The target was a ribbon-helix-helix domain antitoxin from a Paenibacillaceae toxin-antitoxin system.

Target sequence: MSEKRVRKPVATAAQPDLNKRTKKEWIESASPVFNVERFEMAGALFDCQDGDELSQKEVKQKLDAYLHPDKKKEEEQTNVDSTS

Starting minibinder: SAKLIRELARMEREVEYYAREYPSFMALLNLIRRIHANPGGVPSERGLSLAEIVRNLREAVDLFREEYAARRAAAQ

Predicted complex (target, then binder):
């Protein structure tokens, strides 16, 4: 008996549904989804309660800010890319 | 509160001690230091009190200690 529900028929489209999970669920998914340790995810989500729901994008943003707090400023400099 | 500030300092020392051996733990240390440096001015984006933030940090430190112990066992 196998539950083969694991597939992505949507080619490159992001999942349109809310992929929100609780903080605890994201901590448990730290390794397979973000390739980080659970304590790293717990630290990144320090300002969330256990039952708070976050999208994967929100989690990624918090994780990046947590792991690279000062270096993010170098990658966020976009003030010269304005093309009228 | 002085209690919460002392807990932050304790957690900082705990993580700092272990992070010297595993630089990958530096992010948790940096977070604790940031909050310890400005505990009364930490804006709660989601309405968390300082007590709740400290509790969340302690949970992360507990997970860190579990992972650290596992890494030491594997290295020895």
């Amino acid at each position: 008996m196998s539950e083969k529900r694991v597939r992505k028929p949507v080619a490159t489209a992001a999942q349109p549904d809310l992929n929100k999970r609780t903080k605890k669920e994201w901590i448990e998914s730290a390794s397979p989804v973000f390739n980080v340790e659970r304590f790293e995810m717990a630290g990144a989500l320090f300002d969330c309660q256990d039952g708070d729901e976050l999208s994967q994008k929100e989690v990624k943003q918090k994780l990046d800010a947590y792991l690279h707090p000062d270096k993010k400023k170098e990658e966020e400099q976009t003030n010269v890319d304005s093309t009228s | 509160s002085a209690k919460l500030i002392r807990e932050l300092a304790r957690m900082e020392r705990e993580v700092e001690y272990y992070a010297r051996e595993y630089p990958s733990f530096m992010a948790l240390l940096n977070l604790i230091r940031r909050i310890h440096a400005n505990p009364g001015g930490v804006p709660s984006e989601r309405g968390l009190s300082l007590a709740e933030i400290v509790r969340n940090l302690r949970e992360a430190v507990d997970l860190f200690r579990e992972e650290y112990a596992a890494r030491r066992a594997a290295a020895q």

All structures and binding effects described here came from computation rather than measurement.

The I35F+E67K mutant's affinity was estimated to be close to that of the starting design, which remained the running best. In the binder's second helix, F35 lay against target F46 just as isoleucine had. In the third helix, K67 replaced a like-charge pairing with a salt bridge to target E37 and also touched F39. Binder R71 lost its own bridge to E37, however, so one bridge may simply have replaced another.

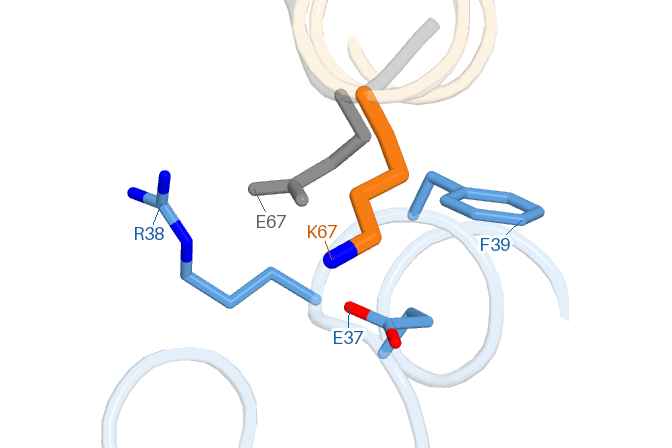
E67K beside target E37, R38 and F39, with the old side chain in gray, the new one in orange and target residues in blue. In every panel, a dashed line is a polar contact in that particular model; some don't hold up in repeat predictions, and the text doesn't count them.

Given S24K+L57K, the binder was predicted to bind worse. In the second helix, S24 had only grazed target E40, whereas K24 rested on F39 and E40 and formed a salt bridge with E37. In the third, K57 pressed against target F46, which leucine had hardly reached. Placing a charge against that hydrophobic ring may have cost more than the new bridge repaid.

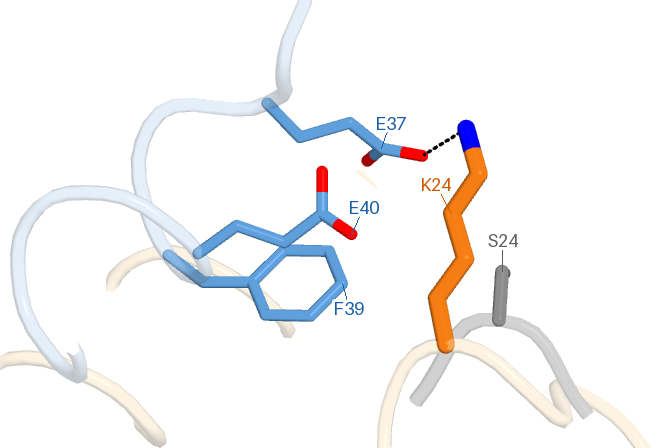
S24K with target E37, F39 and E40.

With F25A+A27P, the modelled complex formed more readily, and this mutant became the running best. Both mutations sat in the second helix. Alanine gave up most of the phenylalanine's contact with target F39, while proline lay against target Y66 and L67 as A27 had. These contacts did not explain the gain, and neither mutation was tested alone.

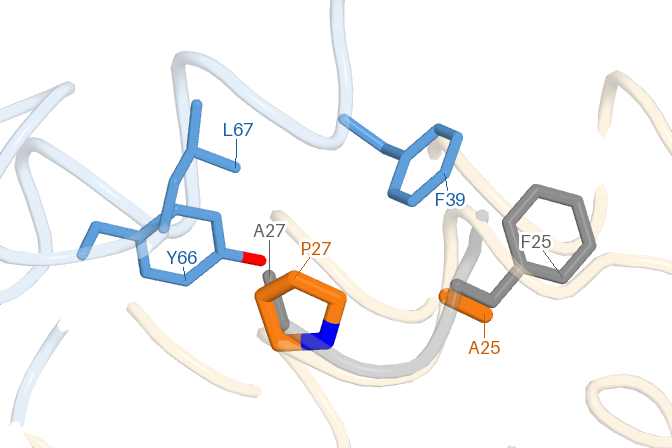
F25A and A27P with target F39, Y66 and L67.

The estimated affinity of L57W+F64D was far below that of the running best. In the third helix, W57 made fuller contact with target F46 than leucine had, and that ring gained binder P43 as a neighbour while losing binder I35. D64 stayed against target F39, replacing an aromatic partner with a carboxylate. Burying that charge, crowding F46 or both could have been responsible.

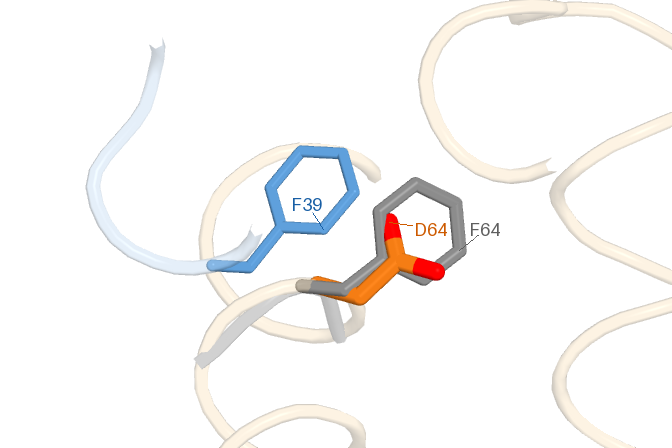
F64D with target F39.

A binder carrying L28Y+R46E was expected to bind far worse. Y28, in the second helix, kept the backbone hydrogen bond to target Y66 and added contact with G43 and Y66. The binder's loop residue R46 had touched target C48 and paired with D52, though it also sat near the positive K62. E46 instead lay against target D47. Repulsion between the acids was a plausible cause, although the bulky tyrosine may have contributed.

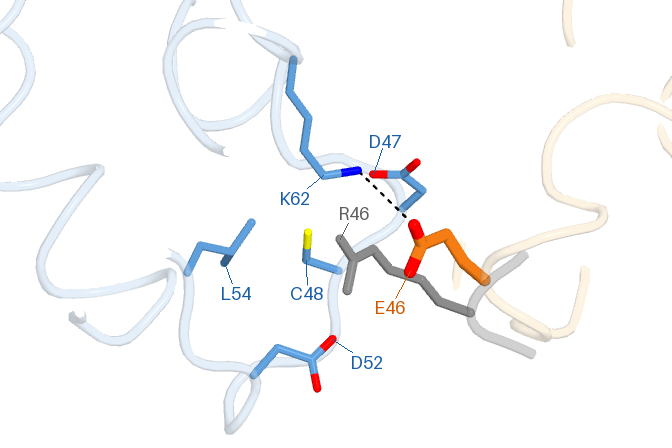
R46E with target D47, C48, D52, L54 and K62.

With L31V+A60Y, the complex was predicted to form far less readily. V31 preserved leucine's contacts from the second helix to target F46 and Y66. In the third helix, the small A60 had rested on target A42. Tyrosine spread onto G43 and F46 too, and hydrogen-bonded to K23. Despite further new contacts elsewhere, binder L63 lost target R38 and F39, suggesting that the large ring had pushed part of the helix away.

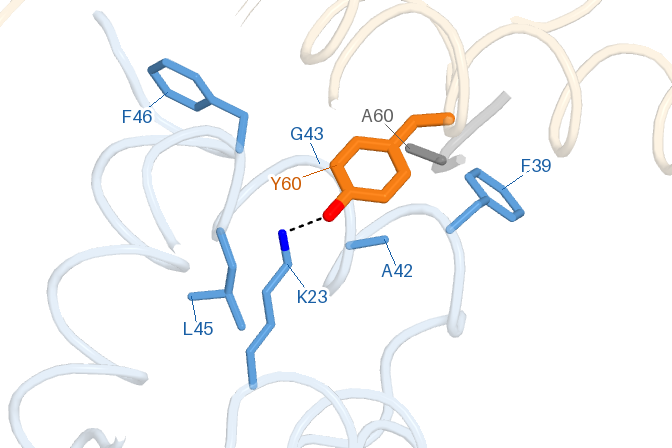
A60Y with target K23, A42, G43 and F46.

For S24W+E59H, computed affinity stayed close to that of the running best. W24 settled against target F39, which serine had only brushed. In the third helix, H59 removed a negative charge near target D50 but found no lasting contact of its own. Both changes looked chemically reasonable, yet the pair brought no gain and was not kept.

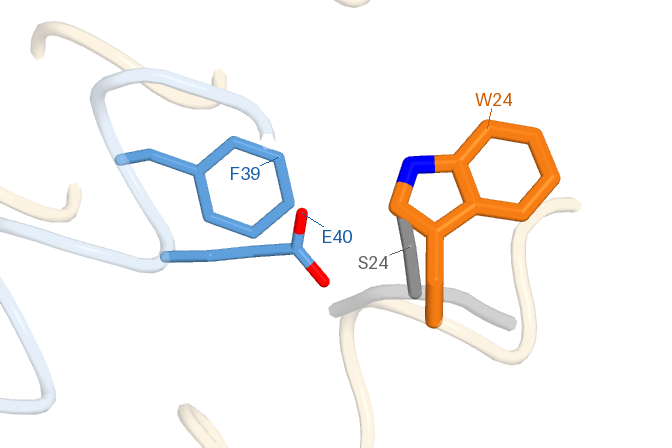
S24W with target F39 and E40.

Given P43T+E45S, the binder was expected to bind much as before. Neither loop position had a persistent contact with the target in the running best, and neither acquired one, which probably explained the indifference.

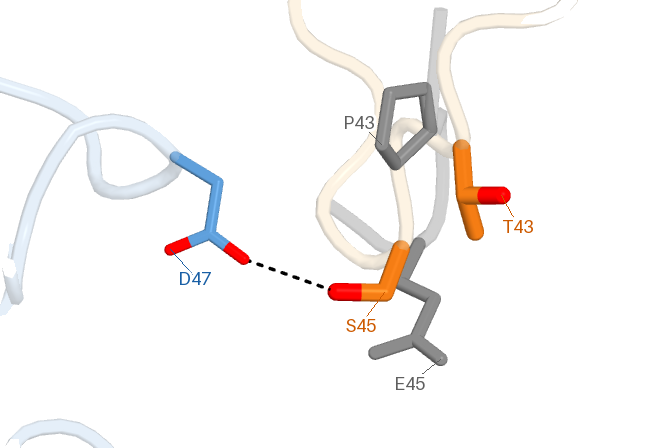
P43T and E45S with target D47.

After A25M+L31V, the modelled complex formed about as readily as before. M25 restored contact with target F39, and V31 again kept F46 and Y66. Binder S24 and L57 also settled against target F39 and F46, respectively. Valine's being tolerated here pointed to A60Y as the likelier problem in L31V+A60Y.

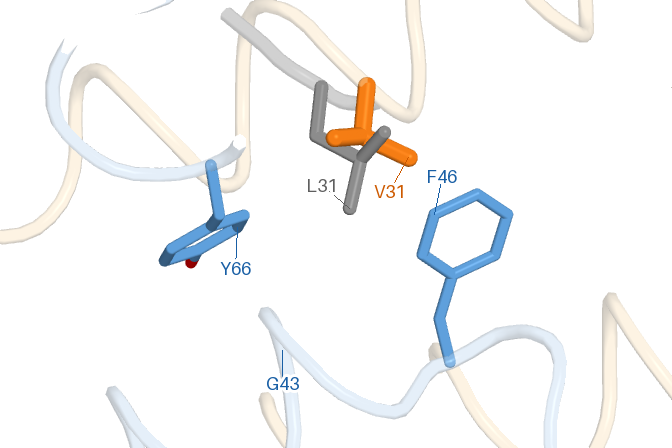
L31V with target G43, F46 and Y66.

The A25G+E59Q mutant's estimated affinity was similar to that of the running best. Glycine, like alanine, only skimmed target F39. Glutamine removed the charge near target D50 and made faint contact with it. Together with the E59H result, this suggested that repulsion there cost little.

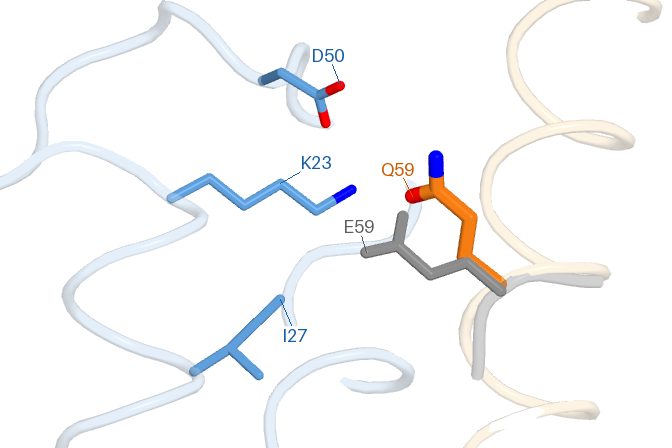
E59Q with target K23, I27 and D50.

A binder with A25V+A60I was predicted to bind about as well as the running best. V25 made more contact with target F39 than alanine had. I60 extended from target A42 to G43 and F46, while binder N56 lost its hydrogen bond to target K23 and its packing against F46. Unlike tyrosine, isoleucine left binder L63's contacts intact, so position 60 appeared to have room for moderate growth.

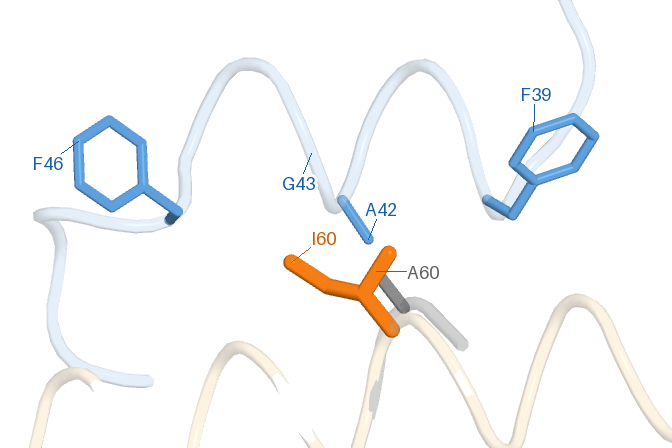
A60I with target F39, A42, G43 and F46.

With L28I+N56L, the complex was computed to form less readily. I28 retained the backbone hydrogen bond to target Y66 and added packing there. In the third helix, N56 had hydrogen-bonded to target K23 and the backbone of F46 and C48. Leucine lay against F46, D47 and C48, but its side chain could make none of those bonds. Contacts also shifted elsewhere, with binder L63 losing target R38. Covering polar backbone without offering it a partner may have been the cost, though I28 could not be ruled out.

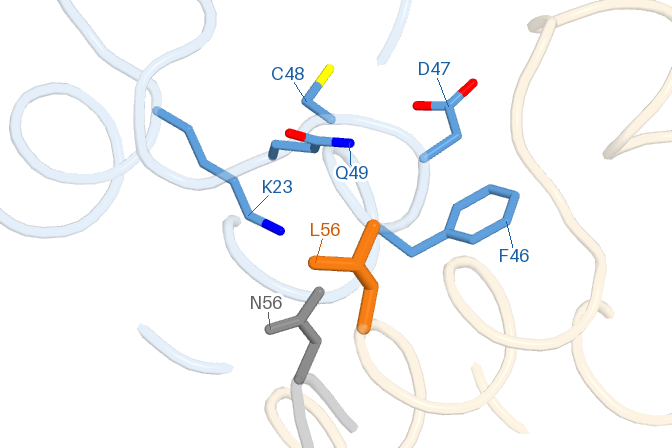
N56L with target K23, F46, D47, C48 and Q49.

The affinity of R46M+N56G was estimated to be near that of the running best, which still carried only F25A+A27P. M46 exchanged arginine's contacts for packing on target F46 and D47. G56 gave up asparagine's hydrogen bonds, while binder E59 gained a salt bridge to target K23, among other shifts. Those hydrogen bonds were therefore dispensable in this setting, perhaps because glycine left room for water or because the new contacts compensated.

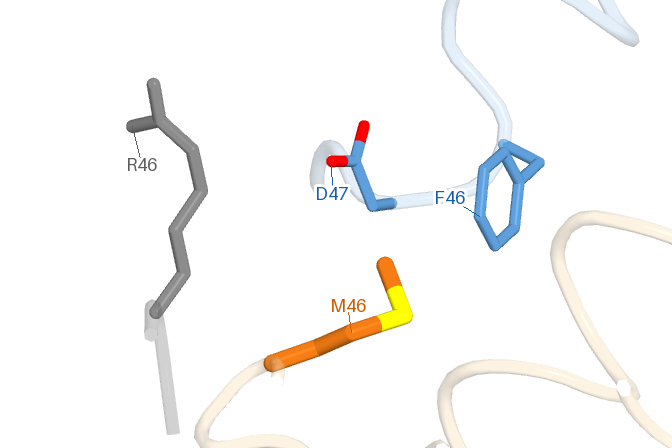
R46M with target F46 and D47, with the old binder overlaid on the new pose.

Given K3Y+Y22M, the binder was predicted to bind better, and both mutations joined the running best. Position 3, in the first helix, made no lasting target contact with either side chain. Loop residue Y22 had made none either, but methionine reached target F39, and binder E67 gained packing against target E37 and F39. A flexible hydrophobic chain fitting against F39 was the more obvious explanation, though the two mutations were never separated.

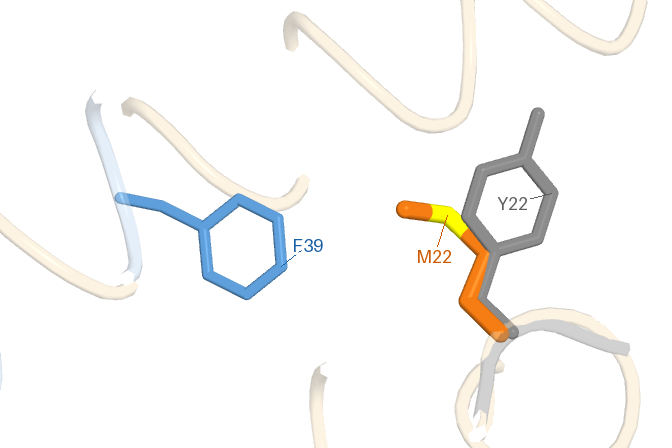
Y22M with target F39.

After R46H+F64L, the modelled complex formed more readily, and this pair was also carried forward. H46 rested on target D47, giving up arginine's contacts with C48 and D52 along with its unfavourable approach to K62. L64 kept phenylalanine's contact with target F39, while binder E67 stopped packing against target E37. Less charge repulsion or a better fit for leucine could each have helped.

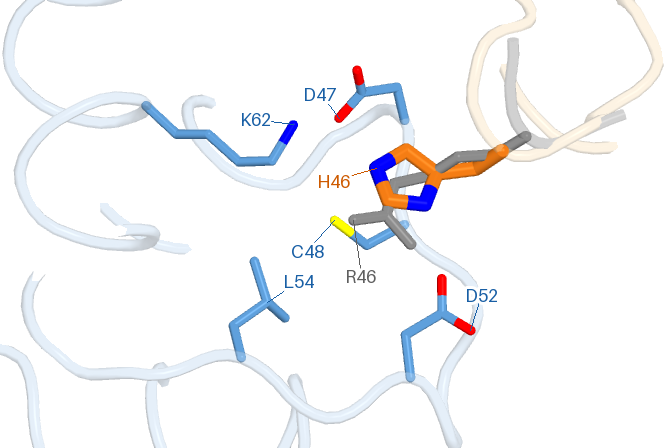
R46H with target D47, C48, D52, L54 and K62.

The E16D+H46R mutant's affinity was estimated to be close to that of the running best, which stayed unchanged. Position 16, in the first helix, had no stable target contact before or after. The restored R46 lost histidine's contact with target D47 and sat near K62 again, and binder N56 lost its bond to target K23. That this reversal mattered so little hinted that F64L had supplied more of the preceding gain.

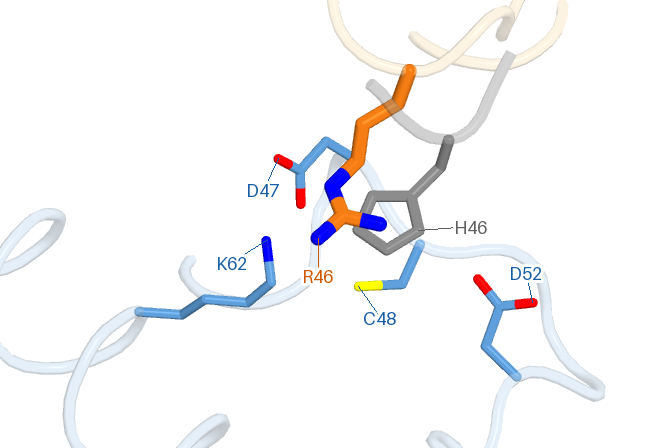
H46R with target D47, C48, D52 and K62.

The best design overall carried K3Y+Y22M+F25A+A27P+R46H+F64L. It was predicted to bind far better than the start, with a confidently modelled interface.

Its sequence: SAYLIRELARMEREVEYYAREMPSAMPLLNLIRRIHANPGGVPSEHGLSLAEIVRNLREAVDLLREEYAARRAAAQ

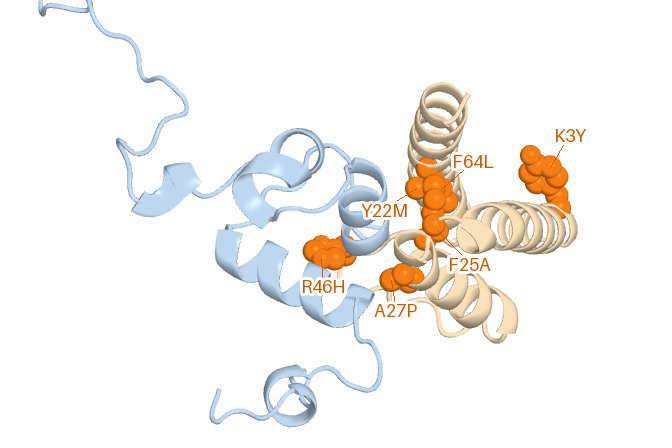
The whole final complex, with the target in pale blue, the binder in pale orange and side chains that differ from the start as orange spheres.

The predictions favoured a binder that covered the target's aromatic residues with moderately sized hydrophobic side chains. Binder M22, L63 and L64 gathered around target F39, and binder L31, I35 and I53 around target F46. Binder P27 and L31 lay against target Y66, which also made a backbone hydrogen bond with binder L28. Position 60, facing target A42, suited alanine and tolerated isoleucine, while extra contact with F39 from binder positions 24 or 25 brought no evident benefit.

Among the polar contacts, the favoured design kept binder N56 bonded to the target backbone, although glycine was tolerated alongside R46M. Binder R55 and R71 paired with target D50 and E37, and binder position 46 accepted histidine, arginine or methionine. The changes to avoid, each inferred from paired mutations, were an acid at binder position 46 or 64, lysine or tryptophan at 57, tyrosine at 60, leucine at 56 and possibly the replacement of L28.